The target is a barstar (barnase inhibitor) domain-containing protein from Gordonia.

Target sequence: MPMSRFLSAAGGHGRVVGVWPGDDAPALSAGVRWVVVDAAEMSTIAALFDEFSRAWGFPGHFGRNKDAFDDCMRDLAGDVADGHEPSAYVTVIVNAEHLLRDDPDELRWFASSLGFYRDHYRDVARPTATFAAILVTAPDLAEGVETCWRRAGSPVAILEA

Starting minibinder sequence: GFEELKERTEALKIRLLPLFRKKERSPEDKKEMAEIVREAKELKAKLEKLIEEWEKEYGSNTEQYEKMNFYRRYLRYYFKKGQ

Backbone model:
Amino acid sequence: MPMSRFLSAAGGHGRVVGVWPGDDAPALSAGVRWVVVDAAEMSTIAALFDEFSRAWGFPGHFGRNKDAFDDCMRDLAGDVADGHEPSAYVTVIVNAEHLLRDDPDELRWFASSLGFYRDHYRDVARPTATFAAILVTAPDLAEGVETCWRRAGSPVAILEA
Amino acid sequence: GFEELKERTEALKIRLLPLFRKKERSPEDKKEMAEIVREAKELKAKLEKLIEEWEKEYGSNTEQYEKMNFYRRYLRYYFKKGQ
């Protein structure tokens, strides 16, 4: 599936997560605000909170809990001036096969949360925007990552690297 | 039980989303939003009790726990946005 088709569908009712089976990060257009997080640094839920806080620039009072994470993920525009809002917010998760490896039961929560955030940006945020996540992993690991996420309740799109 | 709370939560969503989409809200819209927030607070409290009871018996690492917690997170969201 091409990146542009994935993002268009994610902005509607399509899959919110895509797998990029490559050794490099995908190229994203200038109108997309995107960050890179490293799943090798996110083996636990606490480390995930820290890595997302660093990458997205969560406020200093971020409580490092699931409800606080929900609040921050629904406020990715922050103080961006009117007329400069991104058309999309994309989290690129590199080394995705390592995500939550020491807290595997937490993947269900994280995976289910991404649709919740997509719905916010589609339905409530003004202006509306696309929200998506891209799982970057080596081609020979992509099937395992797909299976893991599908079992966690989040079917994924396979992207063209 | 949970199915009733789920249905009531979905009904609140139908009532609330049009109000979020409005650029300006009338006094009637603000009154309706206050009623929705009140109901959401009630539903959230009932759901938290069910979640607590479920967790004590079956633990938090179950599909049913995450399903109920998803609706609690949703009600929490509308409670904050409706104030």

All structures and binding changes here are computed predictions, not measurements.

## Step 1: R76H

Binder Arg76, on helix 3, forms salt bridges with target Asp67 and Asp71 and hydrogen-bonds to the Asp67 backbone, close to the like charge of target Arg74. The sequence containing R76H is predicted to bind far more loosely than the start, which remains the parent sequence. No reliable complex emerges. Histidine is shorter and mostly uncharged, so it probably cannot hold this acidic patch.

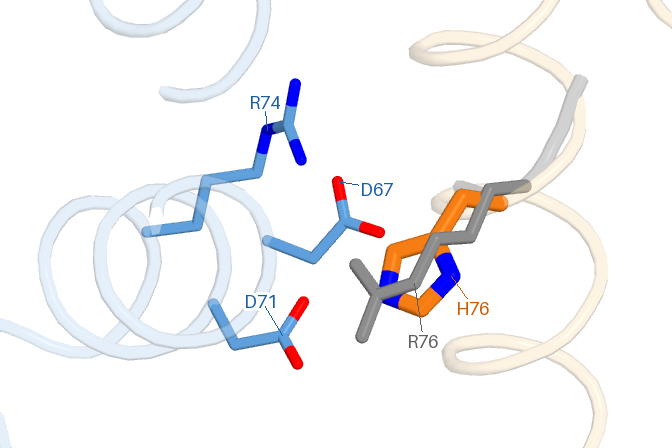
R76H beside target Asp67, Asp71 and Arg74, with the old side chain in gray, the new one in orange and target residues in blue. Here and below, any dashes link polar atoms that lie close in one sampled model; a bond that most other predictions lack is treated as absent in the text.

## Step 2: R72Y and R73L

On helix 3, binder Arg72 pairs with target Asp67. Binder Arg73 pairs with target Asp70, hydrogen-bonds to Ser113 and rests against Trp109 and Phe116. Carrying R72Y and R73L, the binder is predicted to bind far worse than the parent sequence, and both swaps are dropped. Its placement on the target becomes uncertain. Losing positive charge opposite the aspartates is a likely cause, though the swaps cannot be weighed separately.

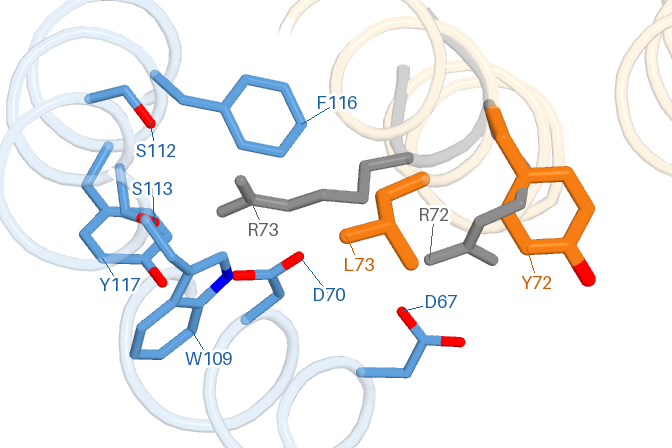
R72Y and R73L overlaid on the parent's pose, with target Asp67, Asp70, Trp109, Ser113 and Phe116.

## Step 3: F70Y

Binder Phe70, on helix 3, lies against target Phe116. Taken on its own, F70Y appears to favor binding in the prediction, and it joins the parent sequence. Tyr70 keeps the ring contact and adds a hydrogen bond to target Asp119, so the new hydroxyl probably explains the gain.

Elsewhere, binder Leu17 replaces Phe20 against target Val124, and binder Glu66 gains a hydrogen bond to target Ser112. Binder Arg73 loses its packing with target Trp109, and binder Tyr77 its hydrogen bond to target His120.

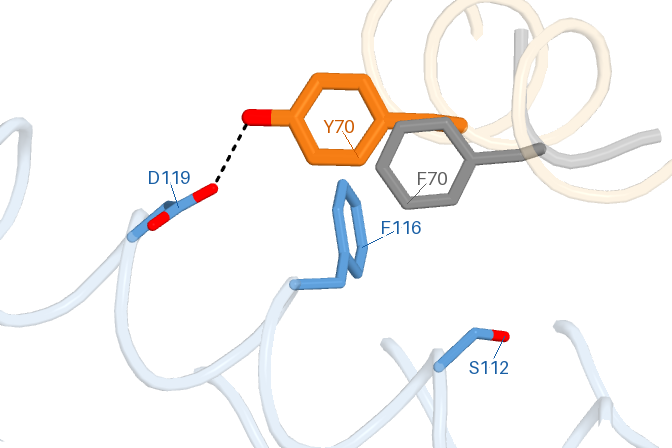
F70Y with target Ser112, Phe116 and Asp119.

## Step 4: R72N and R76Y

Binder Arg72 and Arg76 both pair with target Asp67, and Arg76 also reaches target Asp71. Introduced into this binder, R72N and R76Y are a large setback for predicted binding, and neither is kept. The model finds no dependable arrangement, plausibly because neutral side chains cannot replace the salt bridges.

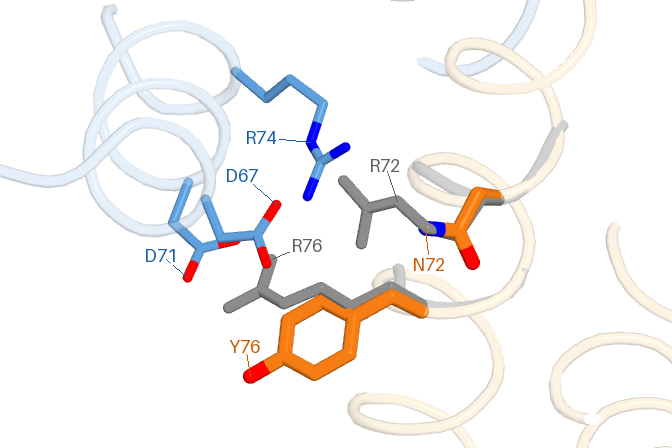
R72N and R76Y overlaid on the parent's pose, with target Asp67, Asp71 and Arg74.

## Step 5: T62D and R76N

Binder Thr62, in a loop, only grazes target Arg108, while binder Arg76 bridges target Asp67 and Asp71. The variant with T62D and R76N shows reduced predicted binding, so the parent sequence stands.

Binder Asp62 stays marginal, and Asn76 merely brushes the target aspartates. Binder Glu66 trades its contacts with target Trp109 and Ser112 for a salt bridge to Arg108, and binder Asn61 loses its hydrogen bond to target Asp105. The missing charge at position 76 is the likeliest cost. The contacts do not explain why this variant suffers less than R76H.

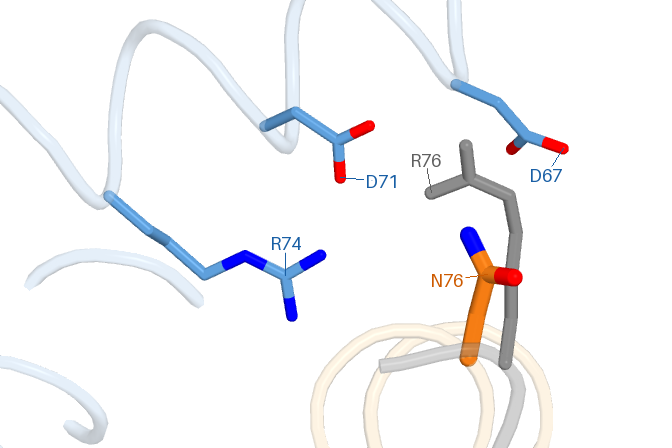
R76N with target Asp67, Asp71 and Arg74.

## Step 6: R72N and Y78V

Binder Arg72 pairs with target Asp67, whereas binder Tyr78, further along helix 3, has no lasting contact with the target. Introducing R72N and Y78V sharply decreases predicted affinity, and the pair is discarded. No trustworthy bound structure results. Suspicion falls on the lost salt bridge, although Y78V could also disturb the binder's own packing.

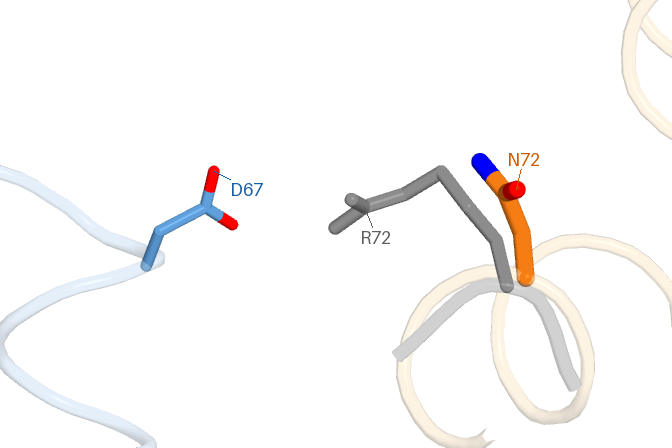
R72N with target Asp67.

## Step 7: N61D

Binder Asn61, in the loop, sits against target Asp105 and hydrogen-bonds to both Asp105 and Arg108. The sequence containing N61D is predicted to bind more loosely and is set aside. Asp61 gains a salt bridge with target Arg108, but brings a negative charge next to Asp105. That repulsion, with the loss of the amide hydrogen-bond donor, seems to outweigh the new pairing.

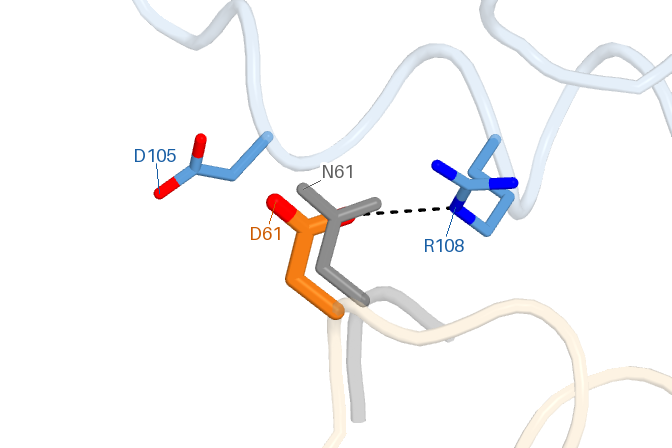
N61D with target Asp105 and Arg108.

## Step 8: T62E and E66L

Binder Thr62 skims target Arg108. Binder Glu66, on helix 3, lies against target Arg108 and Trp109 and hydrogen-bonds to Ser112. Carrying T62E and E66L, the binder is expected to bind worse than the parent sequence, which is retained.

Glu62 finds no steady partner, and Leu66 keeps only the contact with target Arg108. Binder Asn61 also loses its hydrogen bonds, and binder Phe20 replaces Leu17 against target Val124. The thinner polar network around the loop may be the cause, and either swap could contribute.

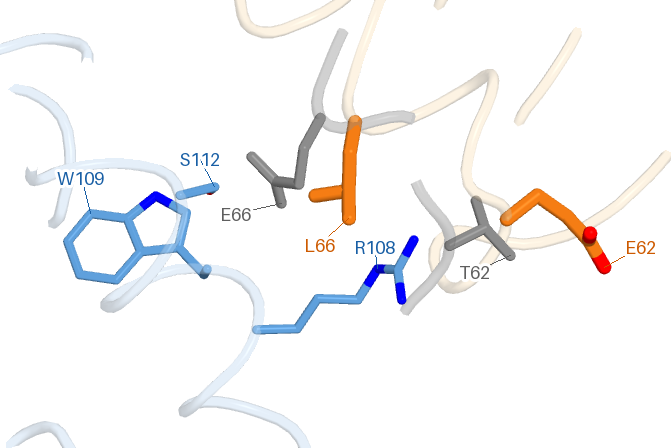
T62E and E66L with target Arg108, Trp109 and Ser112.

## Step 9: R72K

This swap keeps the positive charge with which binder Arg72 engages target Asp67. Taken on its own, R72K appears to strongly disfavor modelled binding, and it is not carried forward. The binder can no longer be placed with any certainty. Charge alone therefore seems insufficient: the site may need arginine's reach and its flat guanidinium group, which can meet a carboxylate edge to edge.

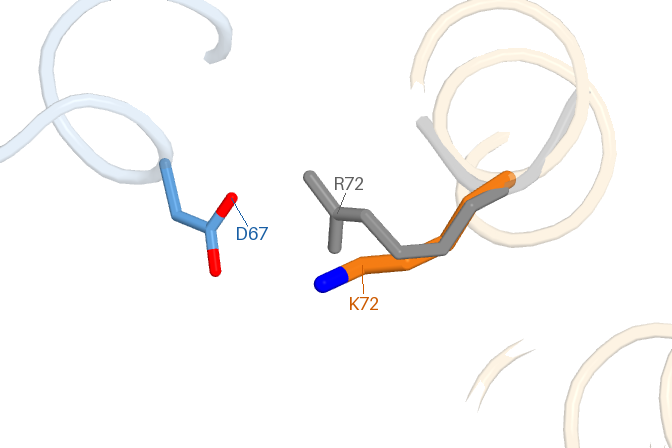
R72K with target Asp67.

## Step 10: L17V and Y74S

Binder Leu17, on helix 1, contacts target Val124, and binder Tyr74, on helix 3, leans on target Phe116. Introduced into this binder, L17V and Y74S are a large improvement for predicted binding, and both enter the parent sequence.

The smaller residues make only glancing contact, Val17 with target Asp123, Val124 and Arg126, and Ser74 with target Arg74 and Phe116. Binder Phe20 returns to target Val124. Binder Arg73 gains a backbone hydrogen bond with target Arg74, while losing its packing against Ser113. Less bulk may let the helices settle better on the target, but neither swap can be credited alone.

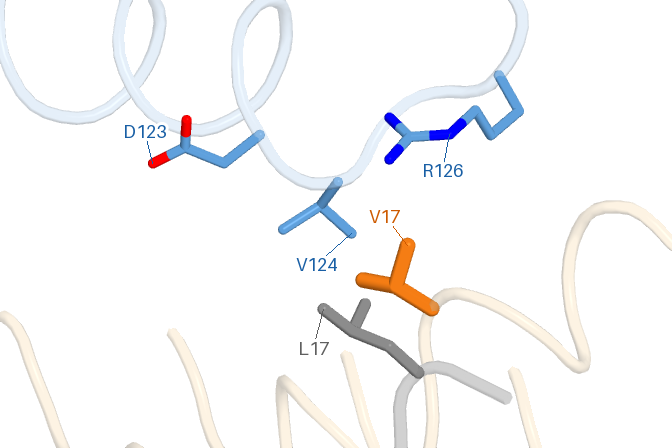
L17V with target Asp123, Val124 and Arg126.

## Step 11: Y70A

Binder Tyr70 rests on target Phe116 and hydrogen-bonds to Asp119. The Y70A variant shows greatly reduced predicted binding and is dropped. It yields no well-defined complex. Alanine lacks both the ring and the hydroxyl, and probably leaves a gap over target Phe116.

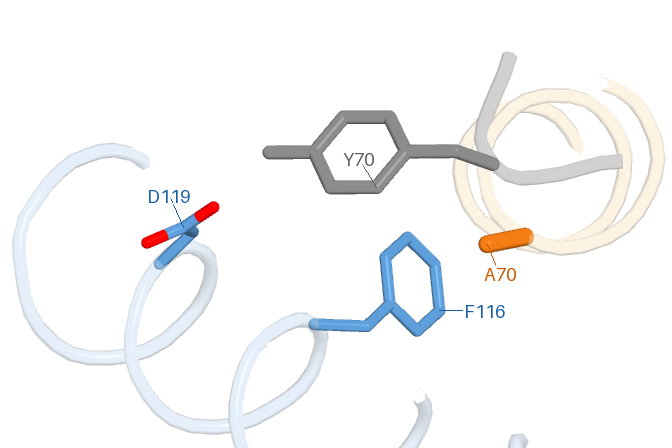
Y70A overlaid on the parent's pose, with target Phe116 and Asp119.

## Step 12: Y70N

Here a small amide replaces binder Tyr70, the partner of target Phe116 and Asp119. Introducing Y70N steeply decreases computed affinity, leaving the parent sequence as it is. The bound arrangement is again unresolved. Asparagine can donate a hydrogen bond, but is probably too short to reach Asp119 and too small to cover Phe116.

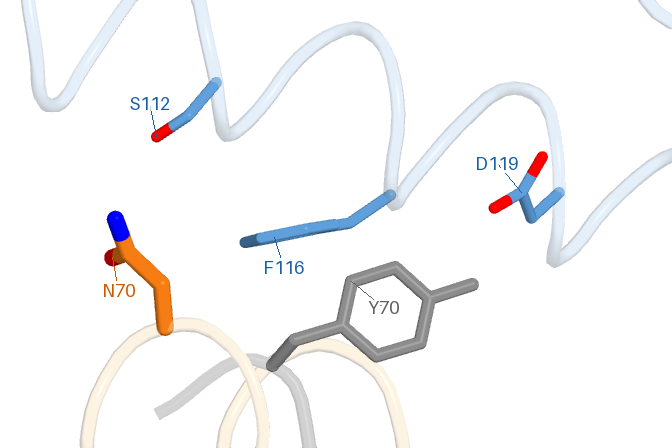
Y70N with target Ser112, Phe116 and Asp119.

## Step 13: E66R and Y77L

In the current parent sequence, binder Glu66 forms a salt bridge with target Arg108. Binder Tyr77, on helix 3, nestles against target Arg74, His120 and Val124. The sequence containing E66R and Y77L is predicted to bind far more loosely and is not kept. There is no reliable structure to inspect. Arg66 may repel target Arg108, Leu77 may fill the tyrosine's space poorly, or both.

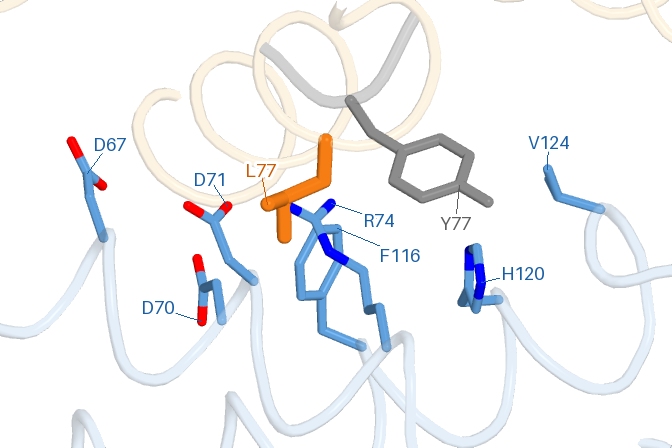
Y77L overlaid on the parent's pose, with target residues including Arg74, His120 and Val124.

## Step 14: L75V and F79I

Binder Leu75 and Phe79 sit on helix 3, and neither touches the target consistently. Carrying L75V and F79I, the binder is predicted to bind better than the parent sequence and takes its place. The new residues also lack steady target contacts, and the only addition is binder Glu66 packing against target Ser112. The contacts do not really explain the gain, though a shift in the binder's internal packing is possible.

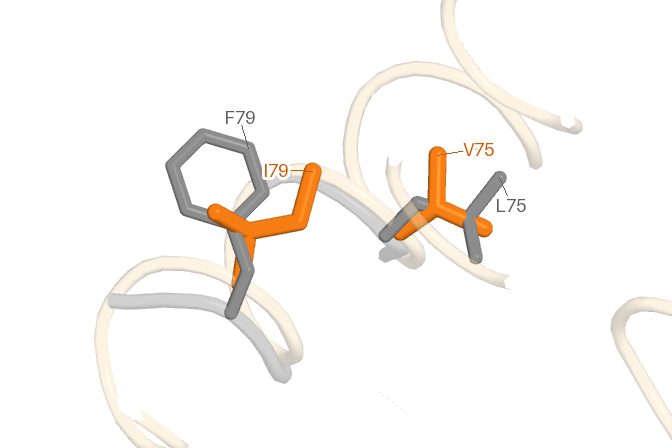
L75V and F79I, with no target residue near enough to be drawn.

## Step 15: V17E and E66F

Binder Val17 lightly touches target Asp123 and Val124. Binder Glu66 lies against target Arg108, Trp109 and Ser112, with a hydrogen bond to the serine. Taken together, V17E and E66F appear roughly neutral for predicted binding, and the parent sequence is unchanged.

Glu17 forms a salt bridge with target Arg126. Phe66 stays against target Arg108 and Trp109 but loses Ser112, and binder Asn61 loses its hydrogen bond to target Asp105. Gains and losses may cancel, or each swap may matter little.

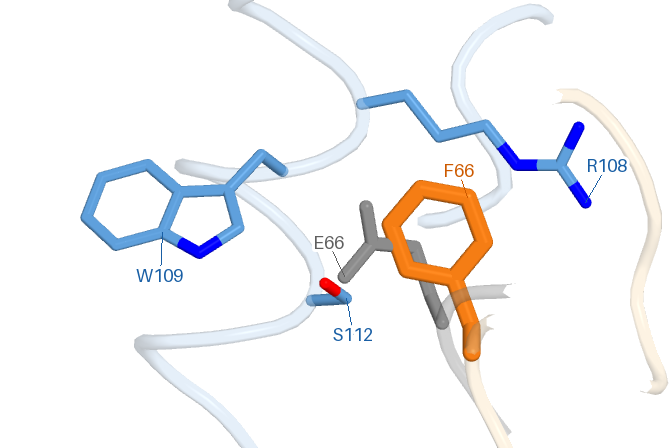
E66F with target Arg108, Trp109 and Ser112.

## The top-ranked design

The best sequence of the series comes from step 14 and carries L17V, F70Y, Y74S, L75V and F79I. It is predicted to bind far better than the start, and its interface is modelled with confidence.

Final sequence: GFEELKERTEALKIRLVPLFRKKERSPEDKKEMAEIVREAKELKAKLEKLIEEWEKEYGSNTEQYEKMNYYRRSVRYYIKKGQ

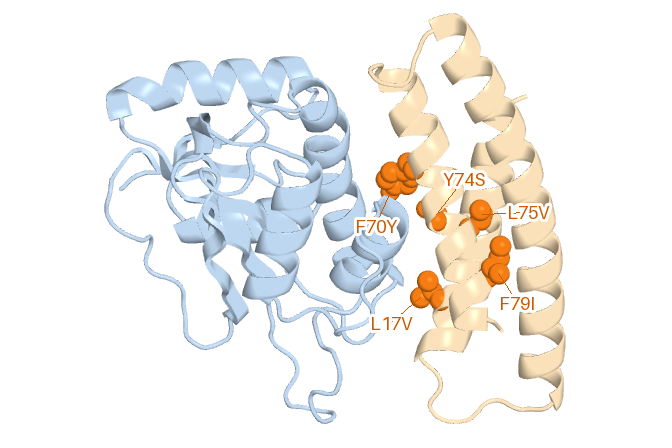
The whole final complex, with the target in pale blue, the binder in pale orange and side chains that differ from the start as orange spheres.

## What this target wants from a binder

The predictions favor a helix that presents arginines to the target's acidic patch of Asp67, Asp70 and Asp71. Binder Arg72, Arg73 and Arg76 fill this role, joined by the untested Lys80. Single swaps support the need for Arg72, where even lysine falls far short, and for Arg76. Arg73 is changed only alongside Arg72, so its case rests mainly on its contacts.

Beside that patch, the predictions favor aromatic side chains. Tyrosine ranks best of those tried at binder position 70, covering target Phe116 while hydrogen-bonding to Asp119. Binder Tyr77, against target Arg74, His120 and Val124, also looks worth keeping, though the evidence comes from a paired swap.

Toward the edges, binder position 61 favors a neutral amide that can hydrogen-bond to target Asp105 and Arg108. Glutamate suits binder position 66, although phenylalanine is tolerated alongside V17E. Helix 1 adds support in the final model, with binder Lys13, Phe20 and Arg21 meeting target Asp123, Val124 and Arg126. Smaller side chains are favored at binder positions 17 and 74, and at 75 and 79, each tested as a pair.

The changes to avoid, by these predictions, are replacing the helix 3 arginines that face the aspartates, removing the ring at binder position 70, and placing a negative charge beside target Asp105.